# Nanobody variants against sulfurtransferase TusD

Target, sulfurtransferase TusD: MSALKYCLLVTGPAYGTQQASSAYQFAQAVVGAGHHLVSIFFYREGVLNANQLTAPASDEFDLVRAWQQLAAEQAVTLNVCVAAALRRGITDQHEAEQLNLAAANLQPGFTLSGLGALAEATLTCDRMVQF

Starting nanobody (the binder, numbered sequentially along its chain): EVQLVESGGGQVETGGSLRLSCQASGSPISDYTVAWFRQRPGKEREFVATIARKTGRTTYGSSVKGRFTISRDNAKSTVYLQMNSLKPEDTAVYYCYAFNGYSSSWGQGTQVTVSS

All structures and effects described here were computed, not measured in experiments.

Mutant 1. T50Q, in CDR2, was expected to hurt binding greatly. The binder's T50 had hydrogen-bonded to target Q69 and packed against A72 and E73 on the same helix. With glutamine, no reliable pose was found, perhaps because the longer side chain did not fit so near the helix. The starting design was kept.

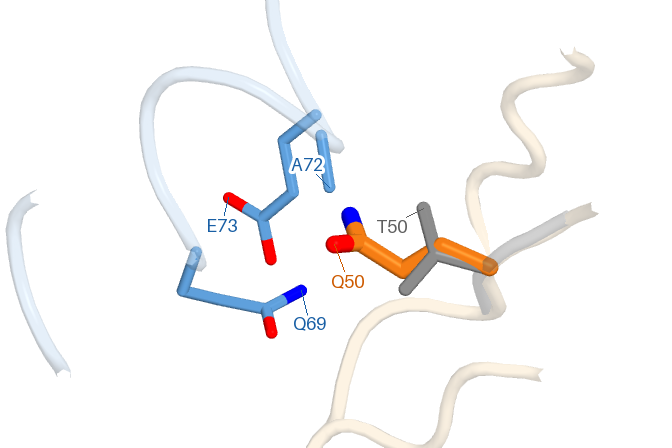
T50Q overlaid on the earlier pose near target Q69, A72 and E73, with the old side chain gray, the new one orange and target residues blue. The close-ups each come from a single predicted structure, whose polar contacts are dashed; a bond that most other predictions lack is treated as absent in the text.

Mutant 2. F99K, in CDR3, was expected to hurt. The phenylalanine had rested against target D62, R65, A66 and Q69, whereas the lysine variant could not be placed with confidence. Losing a broad ring and bringing a positive charge near R65 may both have contributed. F99 stayed.

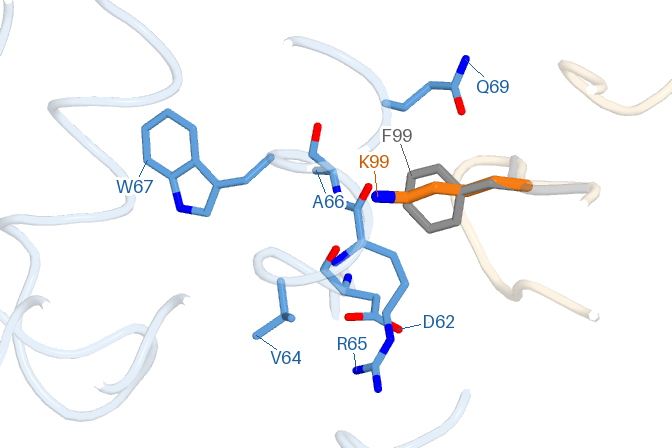
F99K overlaid on the earlier pose near target D62, R65, A66 and Q69.

Mutant 3. R53Q and K54T, made together in CDR2, were expected to help. Neither position held a steady target contact before or after, but the binder's R57 gained a hydrogen bond to target Q74. Replacing long, positive side chains with shorter, neutral ones may have let the loop settle differently, though neither change could be credited alone. Both were carried forward.

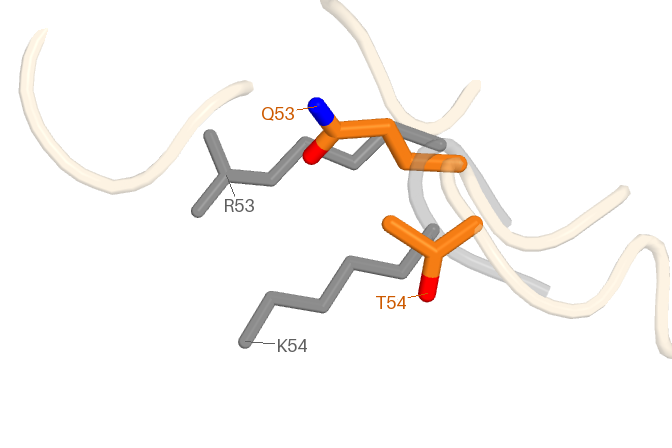
R53Q and K54T, with no target residue close enough to be drawn.

Mutant 4. F99Y was expected to help, and it became part of the best design so far. Tyrosine kept the ring against target R65 and Q69, reached Q68 and left D62 and A66.

The pose also shifted. The binder's A52 now packed on target A72, and its Q53 hydrogen-bonded to Q69 and, through its backbone, to E73. Binder T33 lost its packing on Q69 and its bond to E73, while binder F37 left Q68. The added hydroxyl had no evident bonding partner, so the gain may have come from this reseating of CDR2.

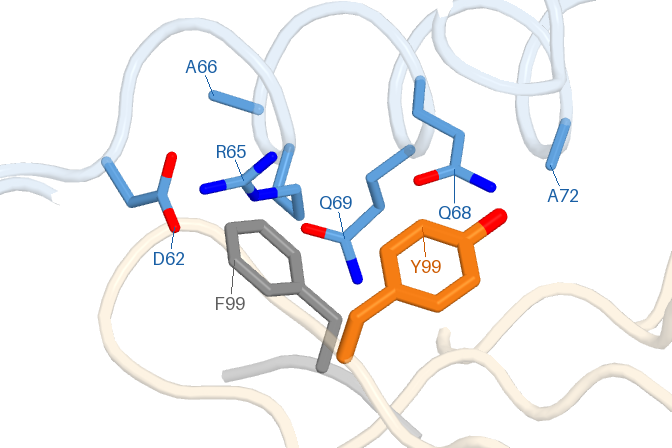
F99Y with target D62, R65, A66, Q68, Q69 and A72.

Mutant 5. T54K, restoring the original lysine, was expected to hurt severely. By now the binder's T54 was hydrogen-bonding to target E73 through both backbone and side chain, and the reversion left no dependable pose. Although lysine complements glutamate in charge, this arrangement seemed to need a short hydroxyl side chain. T54 was retained.

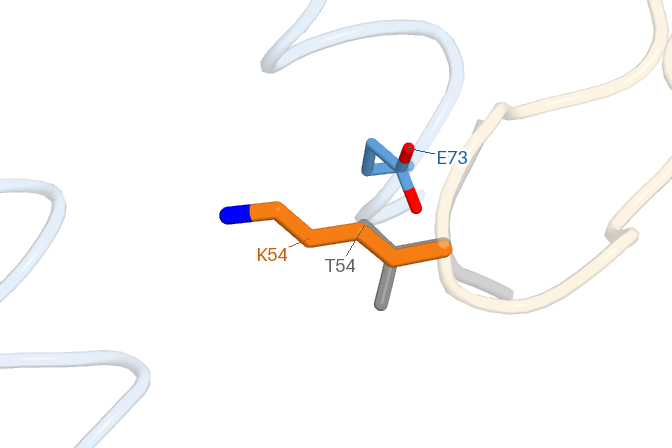
T54K beside target E73.

Mutant 6. For T55D, also in CDR2, the expectation was that it would hurt badly. The binder's T55 had used its backbone and hydroxyl to hydrogen-bond with target E73, engaging that residue's backbone too. Aspartate gave no trustworthy complex, plausibly because it replaced a hydrogen-bond donor with a negative charge beside a glutamate. The change was dropped.

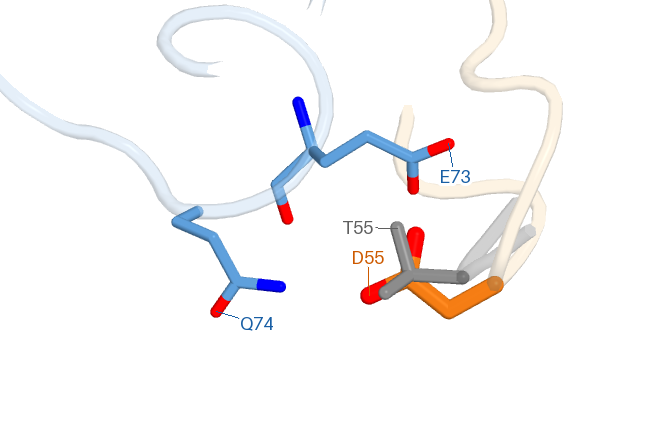
T55D overlaid on the earlier pose near target E73 and Q74.

Mutant 7. A52L was expected to hurt by a wide margin. The binder's small CDR2 alanine had sat against target A72 and E73, and with leucine the binding mode became uncertain. There was probably too little room between loop and helix for a branched side chain. A52 stayed.

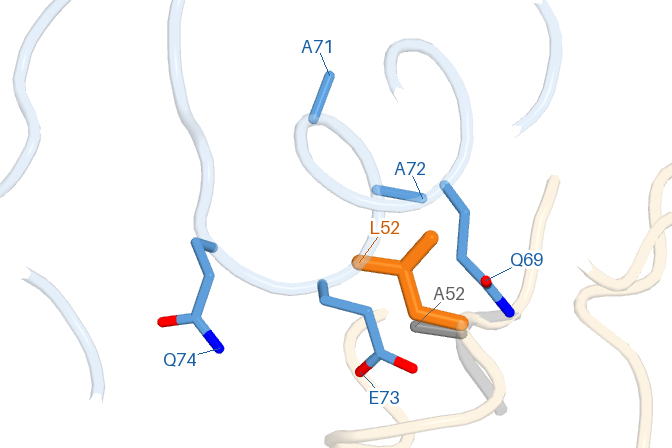
A52L overlaid on the earlier pose near target Q69, A72 and E73.

Mutant 8. G101P, in CDR3, was expected to help. Glycine had offered only a backbone-to-backbone hydrogen bond with target D62. Proline preserved that bond and added packing against target F61 and A66. Its ring supplied nonpolar surface suited to those residues and may also have stiffened the loop. This mutant became the best design so far.

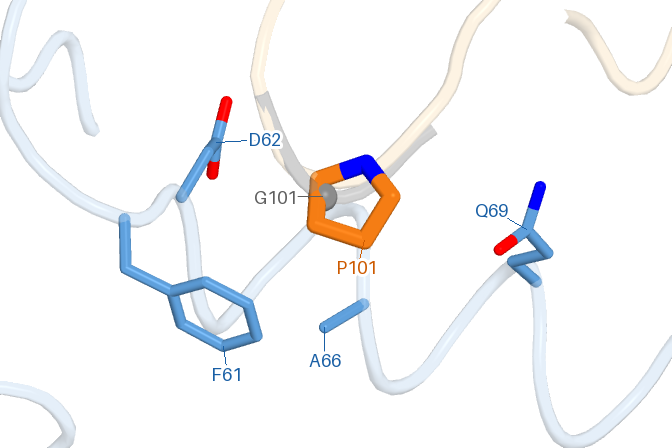
G101P with target F61, D62, A66 and Q69.

Mutant 9. S104Q, further along CDR3, was expected to help and was carried forward. The serine had made no lasting contact, whereas glutamine lay against target R65 and hydrogen-bonded to it. The longer side chain apparently spanned the gap, and its amide can accept a hydrogen bond from arginine.

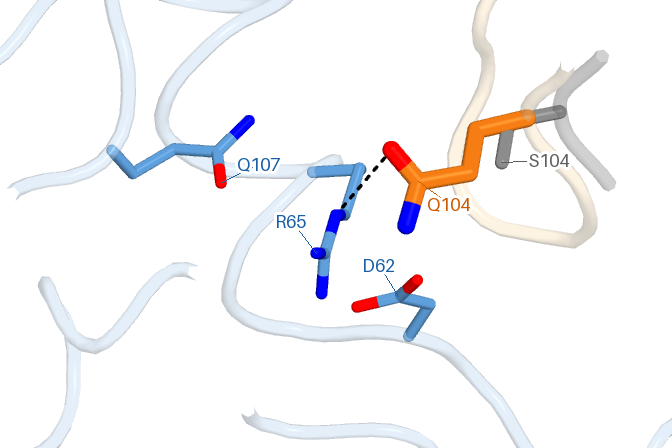
S104Q with target D62, R65 and Q107.

Mutant 10. G56N, in CDR2, was expected to make little difference. Glycine had only grazed target E73, and asparagine formed no persistent contact, which suggested a position at the edge of the interface. The best design so far kept G56.

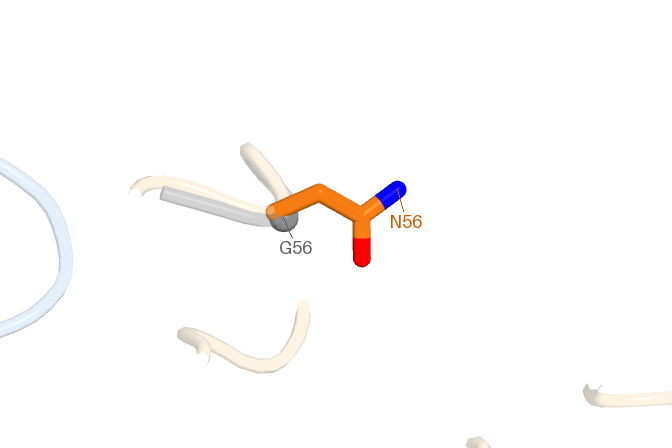
G56N, with no target residue near enough to be drawn.

Mutant 11. Together, A52K and P101W were expected to hurt greatly. The binder's A52 had packed on target A72 and E73, while its P101 had packed on F61 and A66 and bonded to the D62 backbone. No convincing pose emerged with these bulkier residues. Either could have crowded the interface, and neither was adopted.

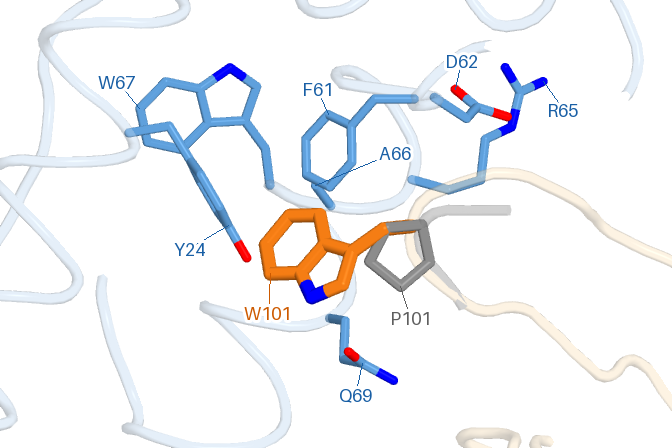
P101W overlaid on the earlier pose near target F61, D62, R65 and A66.

Mutant 12. A52K alone was also expected to hurt greatly. Replacing the methyl group that rested on target A72 and E73 was enough to make the pose unreliable, so any attraction to E73 apparently could not offset lysine's size. This change could account for mutant 11, leaving the effect of P101W unknown. Alanine was retained.

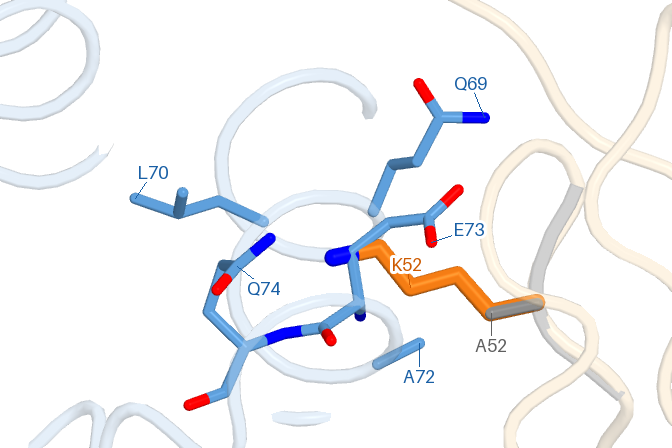
A52K overlaid on the earlier pose near target Q69, A72 and E73.

Mutant 13. T33P, in CDR1, was expected to hurt substantially. The threonine had hydrogen-bonded to target Q69, and the proline variant had no well-defined placement. Proline lacks both the hydroxyl and the backbone NH, so it may have removed that bond and distorted the loop. T33 stayed.

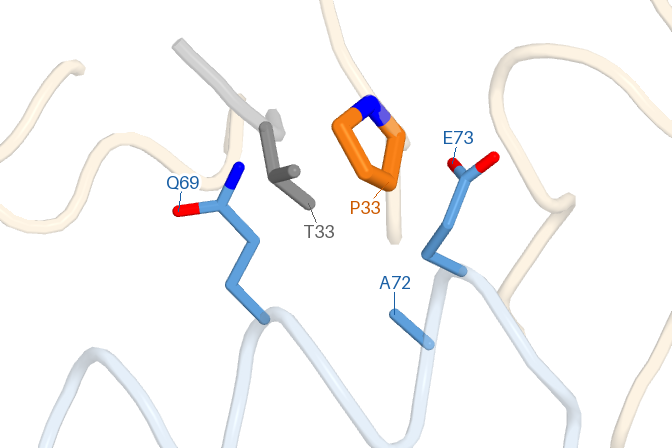
T33P with target Q69, A72 and E73.

Mutant 14. The combination of T55D and Y102W was expected to hurt. At binder position 55, the hydrogen bonds to target E73 gave way to a close approach of like charges. In CDR3, tryptophan kept the tyrosine's packing on target F61 and extended it to E60. Elsewhere, binder T33 gained a hydrogen bond to E73, and binder A52 lost contact with A72.

Repulsion at E73 was the likely problem, in line with mutant 6. The setback was smaller here, but the parent design also differed, so Y102W could not be credited for that. Both changes were discarded.

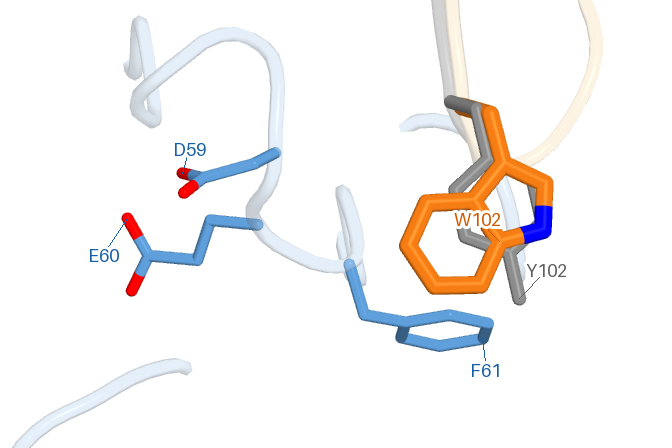
Y102W with target D59, E60 and F61.

Mutant 15. A52F was expected to hurt heavily. With a phenyl ring in place of the alanine that lay on target A72 and E73, the binder found no reliable pose. As with leucine, extra nonpolar bulk probably obstructed the fit. The change was not kept.

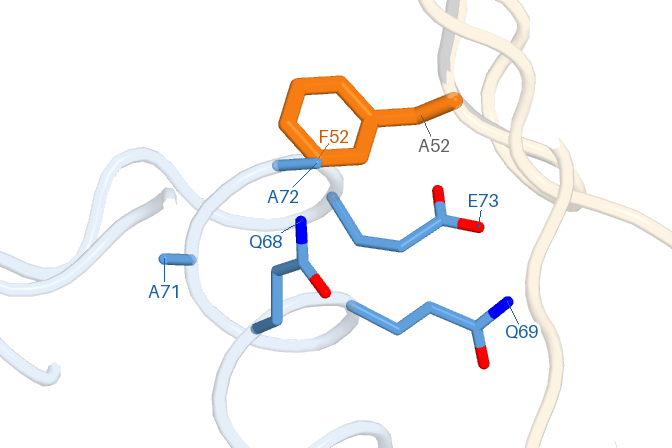
A52F overlaid on the earlier pose near target Q69, A72 and E73.

Mutant 16. A52Y, too, was expected to hurt a great deal. Alanine's close fit against target A72 and E73 was replaced by an uncertain pose. A hydroxyl able to bond with glutamate apparently did not make the ring easier to accommodate, and A52 remained.

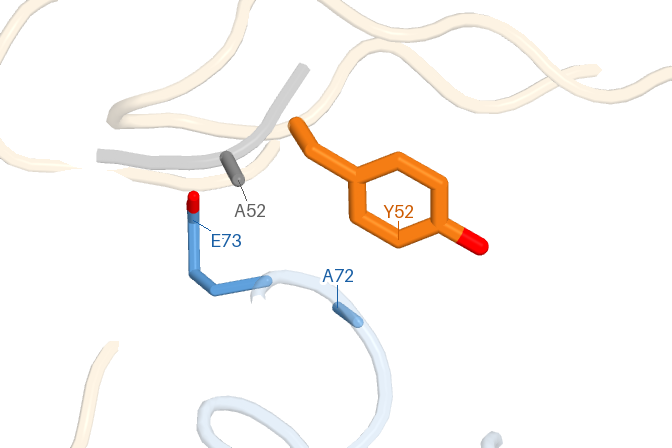
A52Y beside target A72 and E73.

Mutant 17. With A52D, the expectation was again that binding would be badly hurt. Where alanine had packed on target A72 and E73, aspartate yielded no credible complex. Repulsion from E73 may have contributed, but every substitute tried here was larger than alanine, making crowding the simplest shared explanation. The change was rejected.

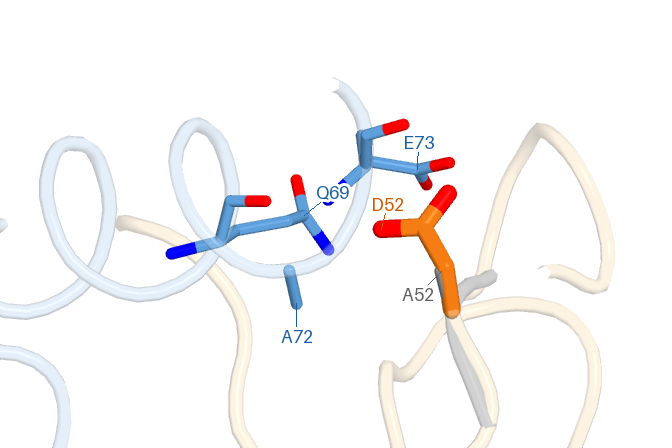
A52D overlaid on the earlier pose near target Q69, A72 and E73.

The best design overall was mutant 9, carrying R53Q, K54T, F99Y, G101P and S104Q. It was predicted to bind far better than the starting nanobody, with a confidently modelled interface.

Final sequence: EVQLVESGGGQVETGGSLRLSCQASGSPISDYTVAWFRQRPGKEREFVATIAQTTGRTTYGSSVKGRFTISRDNAKSTVYLQMNSLKPEDTAVYYCYAYNPYSQSWGQGTQVTVSS

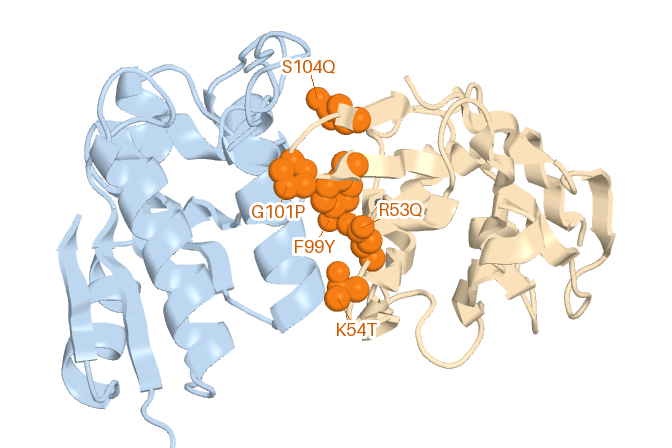
The final complex, with the target pale blue, the binder pale orange and side chains that differ from the start as orange spheres.

Against TusD, the predictions favored a binder that followed the helix from R65 to Q74 and the loop just before it. In CDR2, they favored a tiny side chain at 52, against target A72 and E73, followed by neutral hydrogen-bonding residues: Q53 for target Q69 and E73, and T54 and T55 for E73. Binder R57 bonded to the backbone of target A71 and A72, while T33 in CDR1 also engaged Q69.

In CDR3, the predictions favored an aromatic at 99, tyrosine over phenylalanine, across target R65, Q68 and Q69. They also favored proline at 101, against target F61 and A66 with the backbone bond to D62 intact, and glutamine at 104 to reach R65. Binder Y102 covered F61, while binder F37, E44 and Y97 met target P108, Q93 and Q107 respectively, though none of these binder residues was varied alone.

The changes predicted to be worth avoiding were anything larger than alanine at binder position 52, a negative charge at 55, lysine at 54 or 99, proline at 33 and, at least in the starting pose, glutamine at 50.